Client: How does an antibody grip a site where nonpolar side chains lie among acidic residues and exposed backbone? The target is the glucitol operon activator protein of Escherichia coli, or possibly one domain of it.

Target sequence: MVSALITVAVIAWCAQLALGGWQISRFNRAFDTLCQQGRVGVGRSSGRFKPRVVVAIALDDQQRIVDTLFMKGLTVFARPQKIPAITGMHAGDLQPDVIFPHDPLSQNALSLALKLKRG

Starting antibody Fv: VH: QVQLVQSGAEVKKPGASVKVSCKASGYALTKYFLHWVRQAPGQGLEWMGYIYPPSGYTKYNEKFRGKATMTSDTSASTAYMELSSLRSDDTAVYYCARLDVITDSFDYWGQGTTVTVSS VL: DIVMTQSPSTLSASVGDRVTITCKASQDDGGPVAWYQQKPGKAPKLLISDTSTLQSGVPSRFSGSGSGTEFTLTISSLQPDDFATYFCQQMTPNPVTFGQGTKLEIK

Computed backbone of the complex, before any changes:
């Protein structure tokens, strides 16, 4: 009984570590694809008891968005997504509170991503 | 309560133009992308394009480039779509729809505006 | 330039039946799918966003699932109010693409 409970706990802990590593690998592959398309700005934000948010944008020489990466997740099942509505727009036209209404963490992440690439 | 109220039905002759309006209430028009979708009689939904009201940026489905012109008047909380050089195959119901960028889905739709083009 | 293909195009079913509508994307861009219900003479109504998230006010008999290129809408026990046309939609990577629609008819 006790050894079976310990065995189940060890298996669950190992599965959680493996899923975390898999999630990191998925993000890194998506990010590498993004970096091949242009200059990339990255913003991260988090809050107490709130999901982590990562926003990345790839810009061409004219400061137009050519690709995006968005990841919001508390769990290892979160997957990289795109923000297709903003593809082709000039980075200077974006208002984070319009892109992510009612989502301050995502707003902050996008704002940080935009700041890193304004030079 | 979020609501999109469109202008009334129009009957036009070939070669004319029509301007459909979409008045937003219950939210600020500048806080969301606004898309236009058409539905020909007995047909499915066909995406036409969008406007980003804060800057006036537009993106069109290639099929409707030169046919449709999307604008907005933020002080009147109203978006517009003008169709030029109408033909009989432009007969359809035209919807405006608000985009939720996080889910890539249309959470609120106008009631539709029927445009009939006949000789 | 994603093509969303729905099957079946028309589905005849009785009240109480479990029905499943399938939507296939031509490419796996990892984007979420939304599902809409449209009744004659009415605008589409959002049922499911983000592949599986039920919208407020939508009955729990509706569910969505899927990943990659294949997505499903399931109605666990059909009600008279559910006879309508259903559309799937995806936005990744470029213009919004709708499926051609599935008409759900009373048998």
């Amino acid at each position: 009984m006790v050894s079976a409970l310990i065995t189940v706990a060890v298996i669950a802990w190992c599965a959680q570590l493996a899923l975390g590593g898999w999630q990191i690998s998925r993000f890194n592959r998506a990010f590498d694809t993004l970096c091949q398309q242009g200059r990339v700005g990255v913003g991260r934000s988090s809050g107490r008891f709130k999901p982590r948010v990562v926003v990345a944008i790839a810009l061409d020489d004219q400061q137009r968005i050519v690709d995006t990466l968005f990841m919001k997740g508390l769990t290892v099942f979160a997957r990289p997504q795109k923000i297709p509505a903003i593809t082709g727009m000039h980075a200077g036209d974006l208002q984070p509170d319009v892109i992510f209404p009612h989502d301050p963490l995502s707003q902050n992440a996008l704002s940080l991503a935009l700041k890193l690439k304004r030079g | 309560q979020v609501q999109l109220v469109q202008s009334g039905a129009e009957v036009k002759k070939p070669g004319a133009s029509v301007k459909v309006s979409c008045k937003a209430s219950g939210y600020a028009l500048t806080k969301y992308f606004l898309h236009w979708v058409r539905q020909a009689p007995g047909q499915g939904l066909e995406w036409m394009g969008y406007i980003y009201p804060p800057s006036g940026y537009t993106k069109y489905n290639e099929k409707f480039r030169g046919k449709a012109t999307m604008t907005s008047d933020t002080s009147a909380s109203t978006a517009y779509m003008e169709l030029s050089s109408l033909r009989s195959d432009d007969t359809a119901v035209y919807y405006c729809a608000r985009l939720d960028v996080i889910t890539d889905s249309f959470d609120y739709w106008g009631q539709g505006t029927t445009v009939t083009v006949s000789s | 330039d994603i093509v969303m293909t729905q099957s079946p195009s028309t589905l005849s079913a009785s009240v109480g039946d479990r029905v499943t509508i399938t939507c296939k994307a031509s490419q796996d861009d990892g984007g979420p799918v939304a599902w809409y219900q449209q009744k004659p003479g009415k605008a589409p109504k959002l049922l499911i966003s983000d592949t599986s998230t039920l919208q407020s006010g939508v009955p729990s008999r509706f569910s969505g699932s899927g990943s990659g290129t294949e997505f499903t809408l399931t109605i666990s026990s059909l009600q008279p109010d559910d006879f309508a046309t259903y559309f799937c939609q995806q936005m990744t990577p470029n213009p919004v693409t709708f499926g051609q629609g599935t008409k759900l008819e009373i048998k």

Consultant: It has to cover the greasy surface while leaving polar groups with partners. All structures and outcomes here are computed, so any change in binding is a prediction rather than a measurement. Numbering runs sequentially along each chain, and binder residues are marked heavy or light. Each round is compared with the parent sequence, the best design so far.

Client: What does heavy Y32A+D104Q with light M91E do?

Consultant: Predicted affinity is essentially unchanged, so the parent sequence stays. Heavy A32 gives up the tyrosine's contact with target P101, and light E91 loses the methionine's hold on target P84 and A85. Heavy Q104 rests against target P84, as the aspartate does. New contacts from light P93 and N94 may offset the losses.

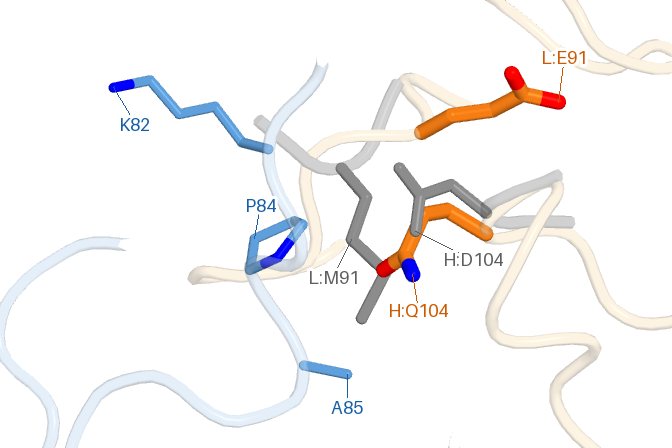
Heavy D104Q and light M91E near target K82, P84 and A85, with old side chains gray, new ones orange and target residues blue. Dashes in these pictures mark polar contacts in a single prediction; the text goes by what most predictions agree on, which may be fewer bonds.

Client: And heavy K31H+Y50Q with light G31A?

Consultant: That is expected to reduce affinity, though with some doubt. Heavy Q50 keeps the tyrosine's hydrogen bond to the target A85 backbone, and light position 31 makes no lasting contact either way. The likelier cost is heavy K31's salt bridge to target D97, which a shorter, mostly neutral histidine does not reproduce.

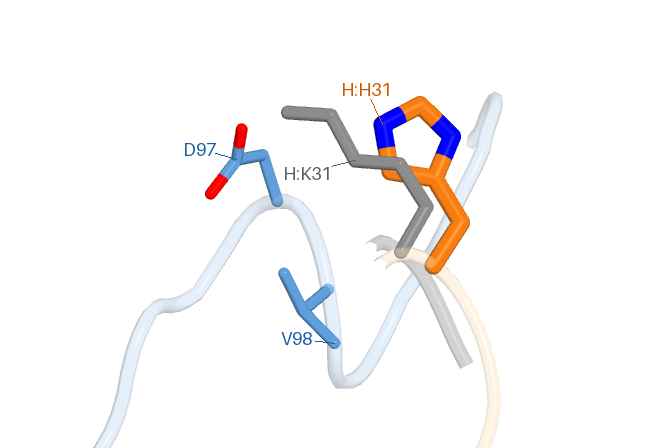
Heavy K31H near target D97 and V98.

Client: What about just heavy Y32A with light M91E?

Consultant: The pair is expected to reduce affinity. Packing against target P101 disappears, and light E91 only grazes target A85. The sole difference from the first round is the absence of heavy D104Q, so that glutamine appears to compensate in this setting.

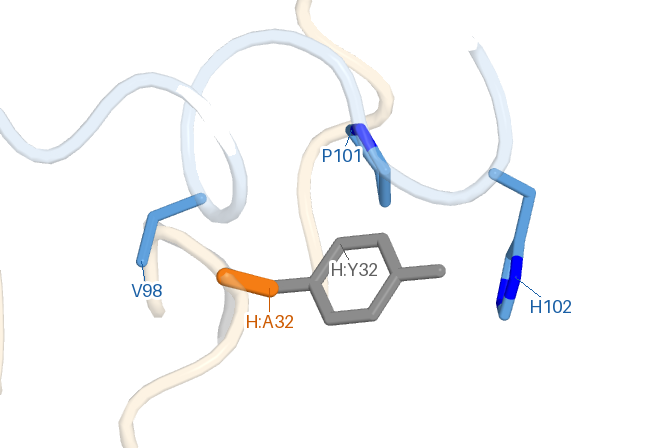
Heavy Y32A near target V98, P101 and H102.

Client: How does heavy P54S+Y57F+D104N fare?

Consultant: It is expected to reduce affinity greatly, and no reliable binding arrangement emerges. In the parent sequence, heavy P54 lies against target Q95 and V98, heavy Y57 against target M89, and heavy D104 against target P84. Losing the proline may loosen its loop, but no single replacement can be blamed.

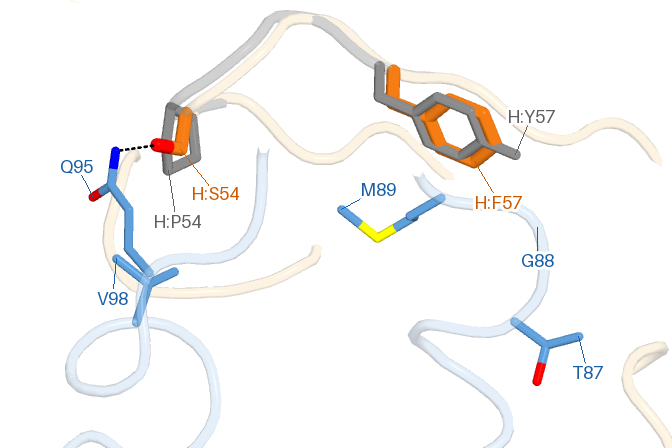
Heavy P54S+Y57F near target G88, M89, Q95 and V98.

Client: Heavy T30S+I102E with light T92D?

Consultant: Expected affinity falls sharply, and the new contacts are too uncertain to read. Heavy T30 and light T92 only brush the target, whereas heavy I102 packs against target F100. A charged glutamate plausibly suits that aromatic neighbor poorly.

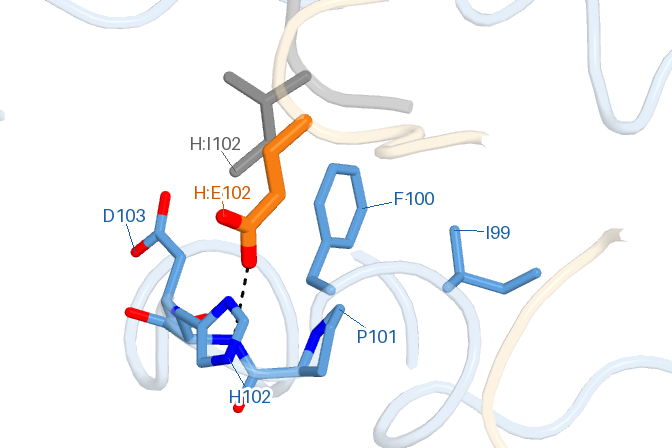
Heavy I102E near target I99, F100 and P101.

Client: Suppose the round is heavy I102P with light M91E.

Consultant: That is expected to reduce affinity severely, with no dependable placement on the target. It alters two nonpolar contacts together, one with target F100 and one with target P84 and A85, so their effects cannot be separated.

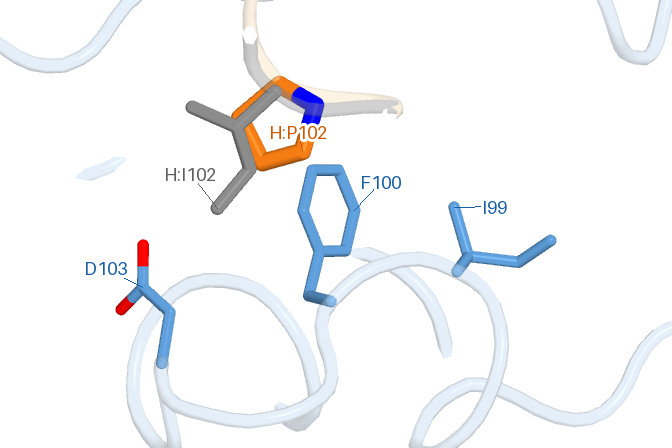
Heavy I102P near target I99, F100 and D103.

Client: What follows from heavy K31G with light M91L+T92D?

Consultant: A large predicted loss of affinity, leaving the binding geometry unresolved. Glycine cannot form the salt bridge to target D97, while the light replacements change the surface facing target P84. Either could contribute.

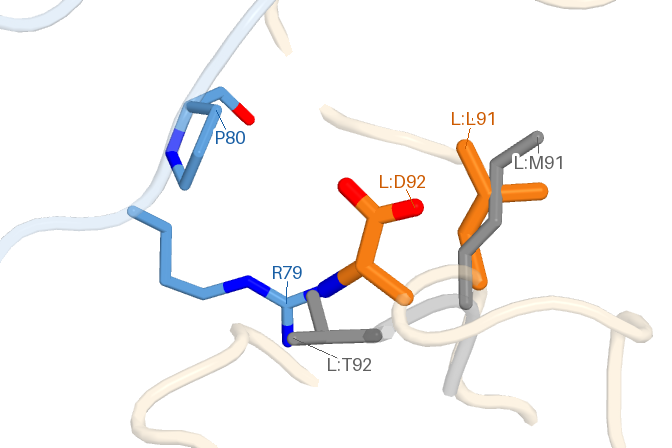
Light M91L+T92D near target R79 and P80, with the parent overlaid on the new pose.

Client: And heavy K31V+Y52L?

Consultant: This is expected to reduce affinity steeply, with no trustworthy complex. Heavy Y52 normally covers target M89, V98 and I99 while hydrogen bonding to the target Q95 backbone. Leucine has neither the ring nor the hydroxyl, and valine removes the charge facing target D97 as well.

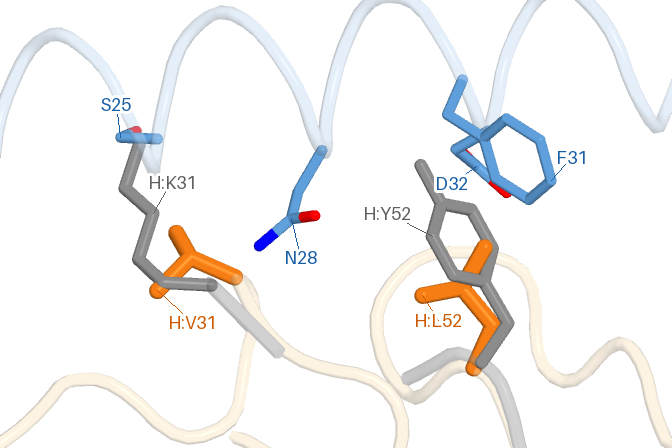
Heavy K31V+Y52L near target S25, N28, F31 and D32, with the parent overlaid on the new pose.

Client: How about heavy Y52V+S55H with light G30H?

Consultant: Predicted affinity drops far below the parent's, and the binder's position is uncertain. Heavy S55 ordinarily touches target D93, while light G30 has no stable contact. I suspect mainly heavy Y52V, since valine is too small to span the tyrosine's patch, but it is not isolated.

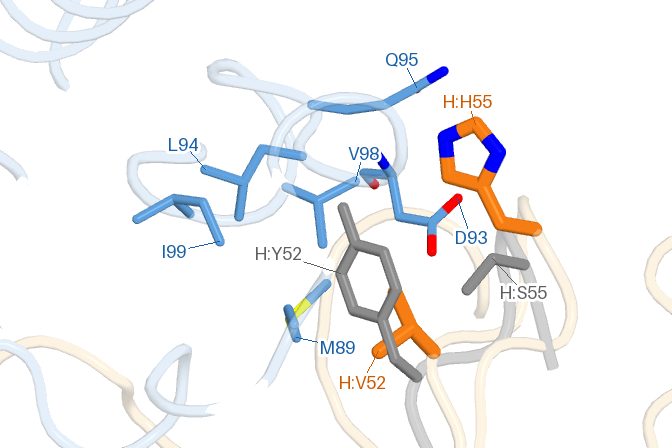
Heavy Y52V+S55H near target M89, D93, Q95 and V98.

Client: Heavy T30S+I102E with light D29N?

Consultant: It is expected to reduce affinity greatly, again without a credible pose. Light D29 has no steady contact to lose. The heavy pair now fares badly with two different light replacements, strengthening the suspicion about charge beside target F100, although heavy T30S is present both times.

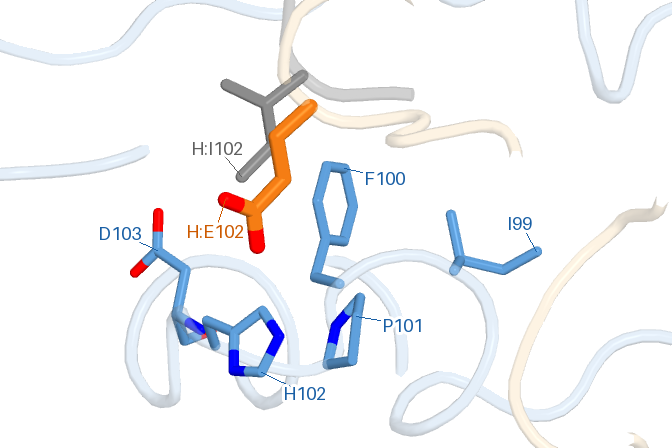
Heavy I102E beside target residues I99 through D103.

Client: What does heavy Y50L+S55H with light P32Q give?

Consultant: About the same expected affinity, so it is not carried forward. Heavy L50 loses the hydrogen bond to the target A85 backbone. Meanwhile heavy H55 adds one to the target D93 backbone, and light Q32 turns a faint contact with target R79 into packing and a hydrogen bond. These may cancel. Heavy S55H is tolerated here, which further implicates heavy Y52V in the earlier loss.

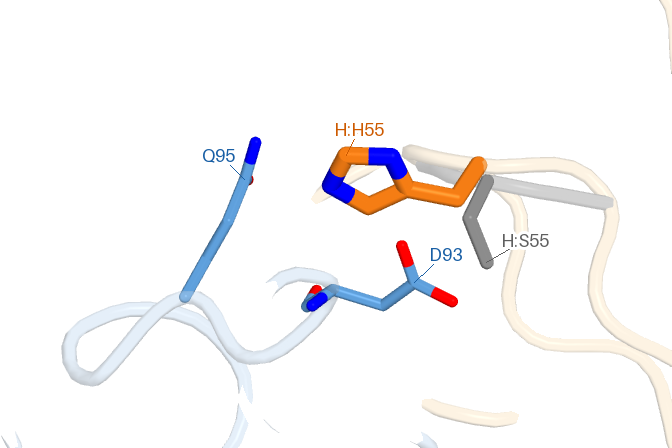
Heavy S55H near target D93 and Q95.

Client: And heavy P54S+D104N with light M91Y?

Consultant: Modelled affinity holds roughly level, and the starting design remains the parent sequence. Heavy S54 trades packing for a hydrogen bond to target Q95. Heavy N104 still meets target P84, and light Y91 covers target P84 and A85 like the methionine. Both heavy replacements are therefore tolerable here, so their earlier failure may reflect heavy Y57F or the absence of light Y91.

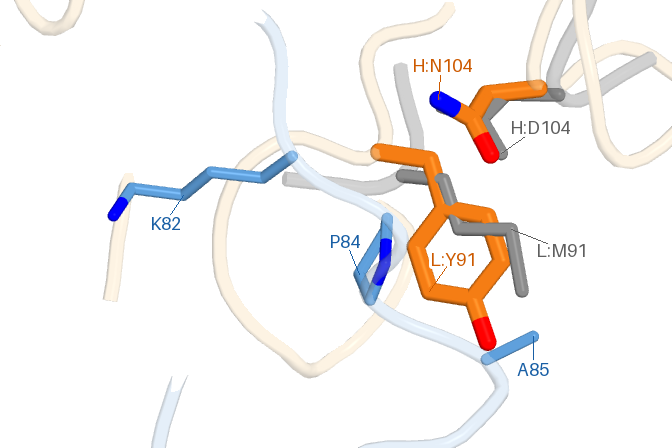
Light M91Y and heavy D104N near target K82, P84 and A85.

Client: What about heavy I102P+D104Q with light M91E?

Consultant: This is expected to enhance affinity, and it becomes the parent sequence. Heavy P102 reaches target P101 as well as F100. Heavy Q104 keeps the contact with target P84 and adds a hydrogen bond to the target K82 backbone, while light E91 packs against target P84 alone.

Without heavy D104Q, the other two replacements fare far worse, so glutamine again helps. It is longer than aspartate, can donate a hydrogen bond, and removes a negative charge that might repel light E91. Charge relief could explain both cases, since the bond to target K82 is absent in the first round.

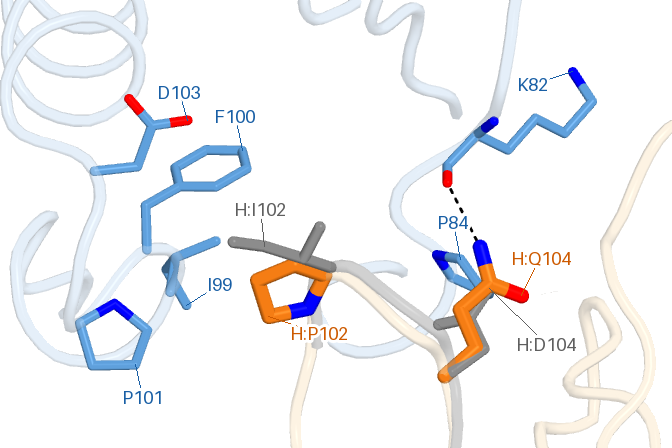
Heavy I102P+D104Q near target K82, P84, F100 and P101.

Client: On that parent sequence, what does heavy A28T+Y32A do?

Consultant: It is expected to enhance affinity, and both replacements are kept. The contacts do not explain why. Heavy position 28 has no stable contact before or after, and heavy A32 merely grazes target V98, surrendering this parent's packing against target P101 and hydrogen bond to target H102.

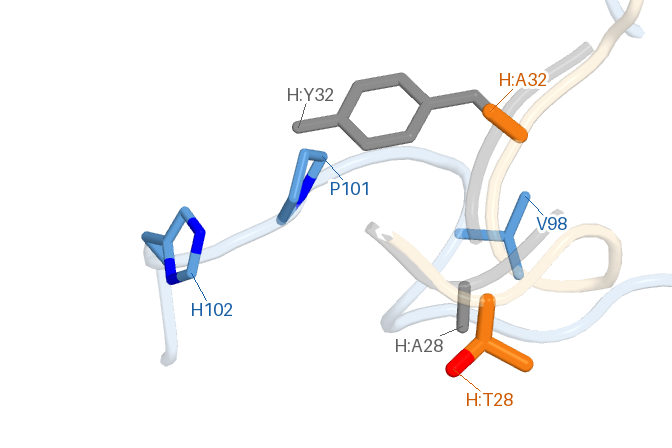
Heavy A28T+Y32A with target V98, P101 and H102.

Client: Heavy Y57V with light P93D+P95S?

Consultant: These are expected to enhance affinity slightly, and all three join the parent sequence. Heavy V57 loses the tyrosine's packing against target M89 and its bond to the target G88 backbone, and heavy Y50 loses its bond to target A85. Both light positions have little or no contact before or after. The gain may be indirect: light N94 forms a backbone-to-backbone hydrogen bond with target P84, while heavy K31 and Y52 add packing against target D97 and D93, respectively.

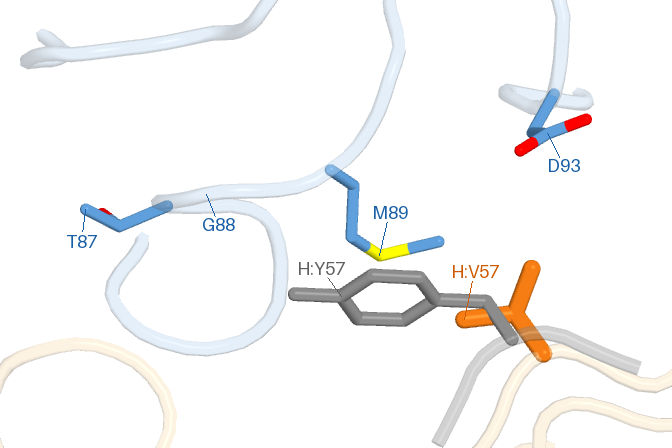
Heavy Y57V near target T87, G88, M89 and D93.

Client: And heavy K31G+A32H with light T92D?

Consultant: That round is expected to reduce affinity drastically, so it is not kept. No convincing pose remains. Heavy A32 and light T92 only skim the target, making the lost salt bridge from heavy K31 to target D97 a natural suspect. However, light T92D also accompanies a large loss whenever it appears.

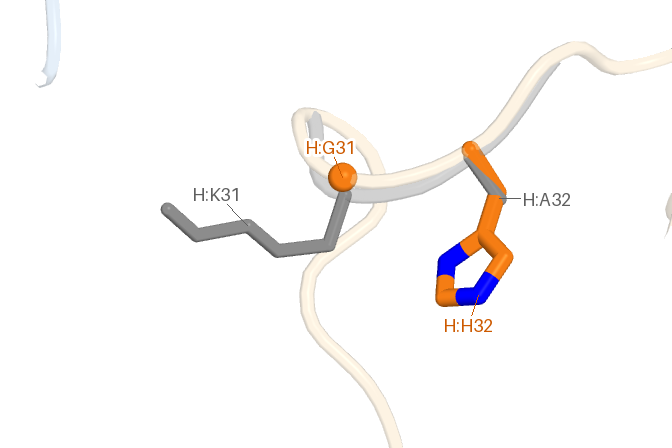
Heavy K31G+A32H, with the parent overlaid on the new pose.

Client: Which design comes out best overall?

Consultant: The one carrying heavy A28T+Y32A+Y57V+I102P+D104Q and light M91E+P93D+P95S. Together these are expected to enhance affinity greatly over the start, with moderate confidence in the modelled interface.

Final sequence: VH: QVQLVQSGAEVKKPGASVKVSCKASGYTLTKAFLHWVRQAPGQGLEWMGYIYPPSGVTKYNEKFRGKATMTSDTSASTAYMELSSLRSDDTAVYYCARLDVPTQSFDYWGQGTTVTVSS VL: DIVMTQSPSTLSASVGDRVTITCKASQDDGGPVAWYQQKPGKAPKLLISDTSTLQSGVPSRFSGSGSGTEFTLTISSLQPDDFATYFCQQETDNSVTFGQGTKLEIK

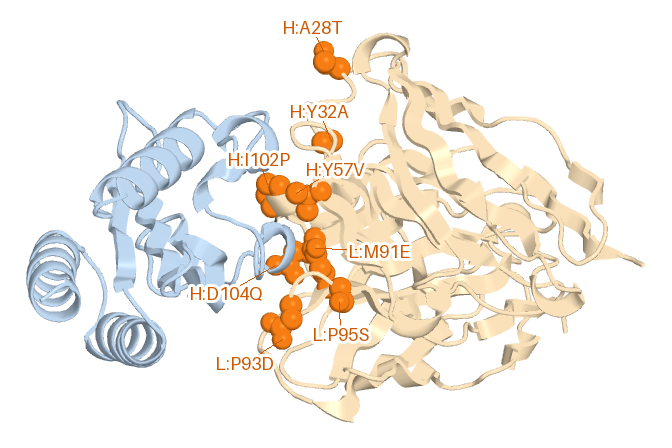
The whole final complex, with the target pale blue, the binder pale orange and side chains that differ from the start as orange spheres.

Client: So what does this target want from a binder?

Consultant: The predictions favor a nonpolar center edged with polar partners. Aromatic heavy F33 and Y52, helped by heavy V101, cover target A85, M89, V98 and I99, and the tyrosine also bonds to the backbone of target D93 and Q95. Heavy K31 supplies a positive charge for target D97, and compact, nonpolar heavy P102 fits against target F100 and P101. Around target P84, they favor neutral heavy Q104 alongside light E91, with that glutamine and light N94 bonding to target backbone.

They disfavor removing the lysine at heavy 31, shrinking heavy Y52 to an aliphatic residue, placing acids at heavy 102 or light 92, and introducing light E91 while heavy D104 remains. Because every round combines replacements, these preferences are inferences that may depend on the surrounding sequence.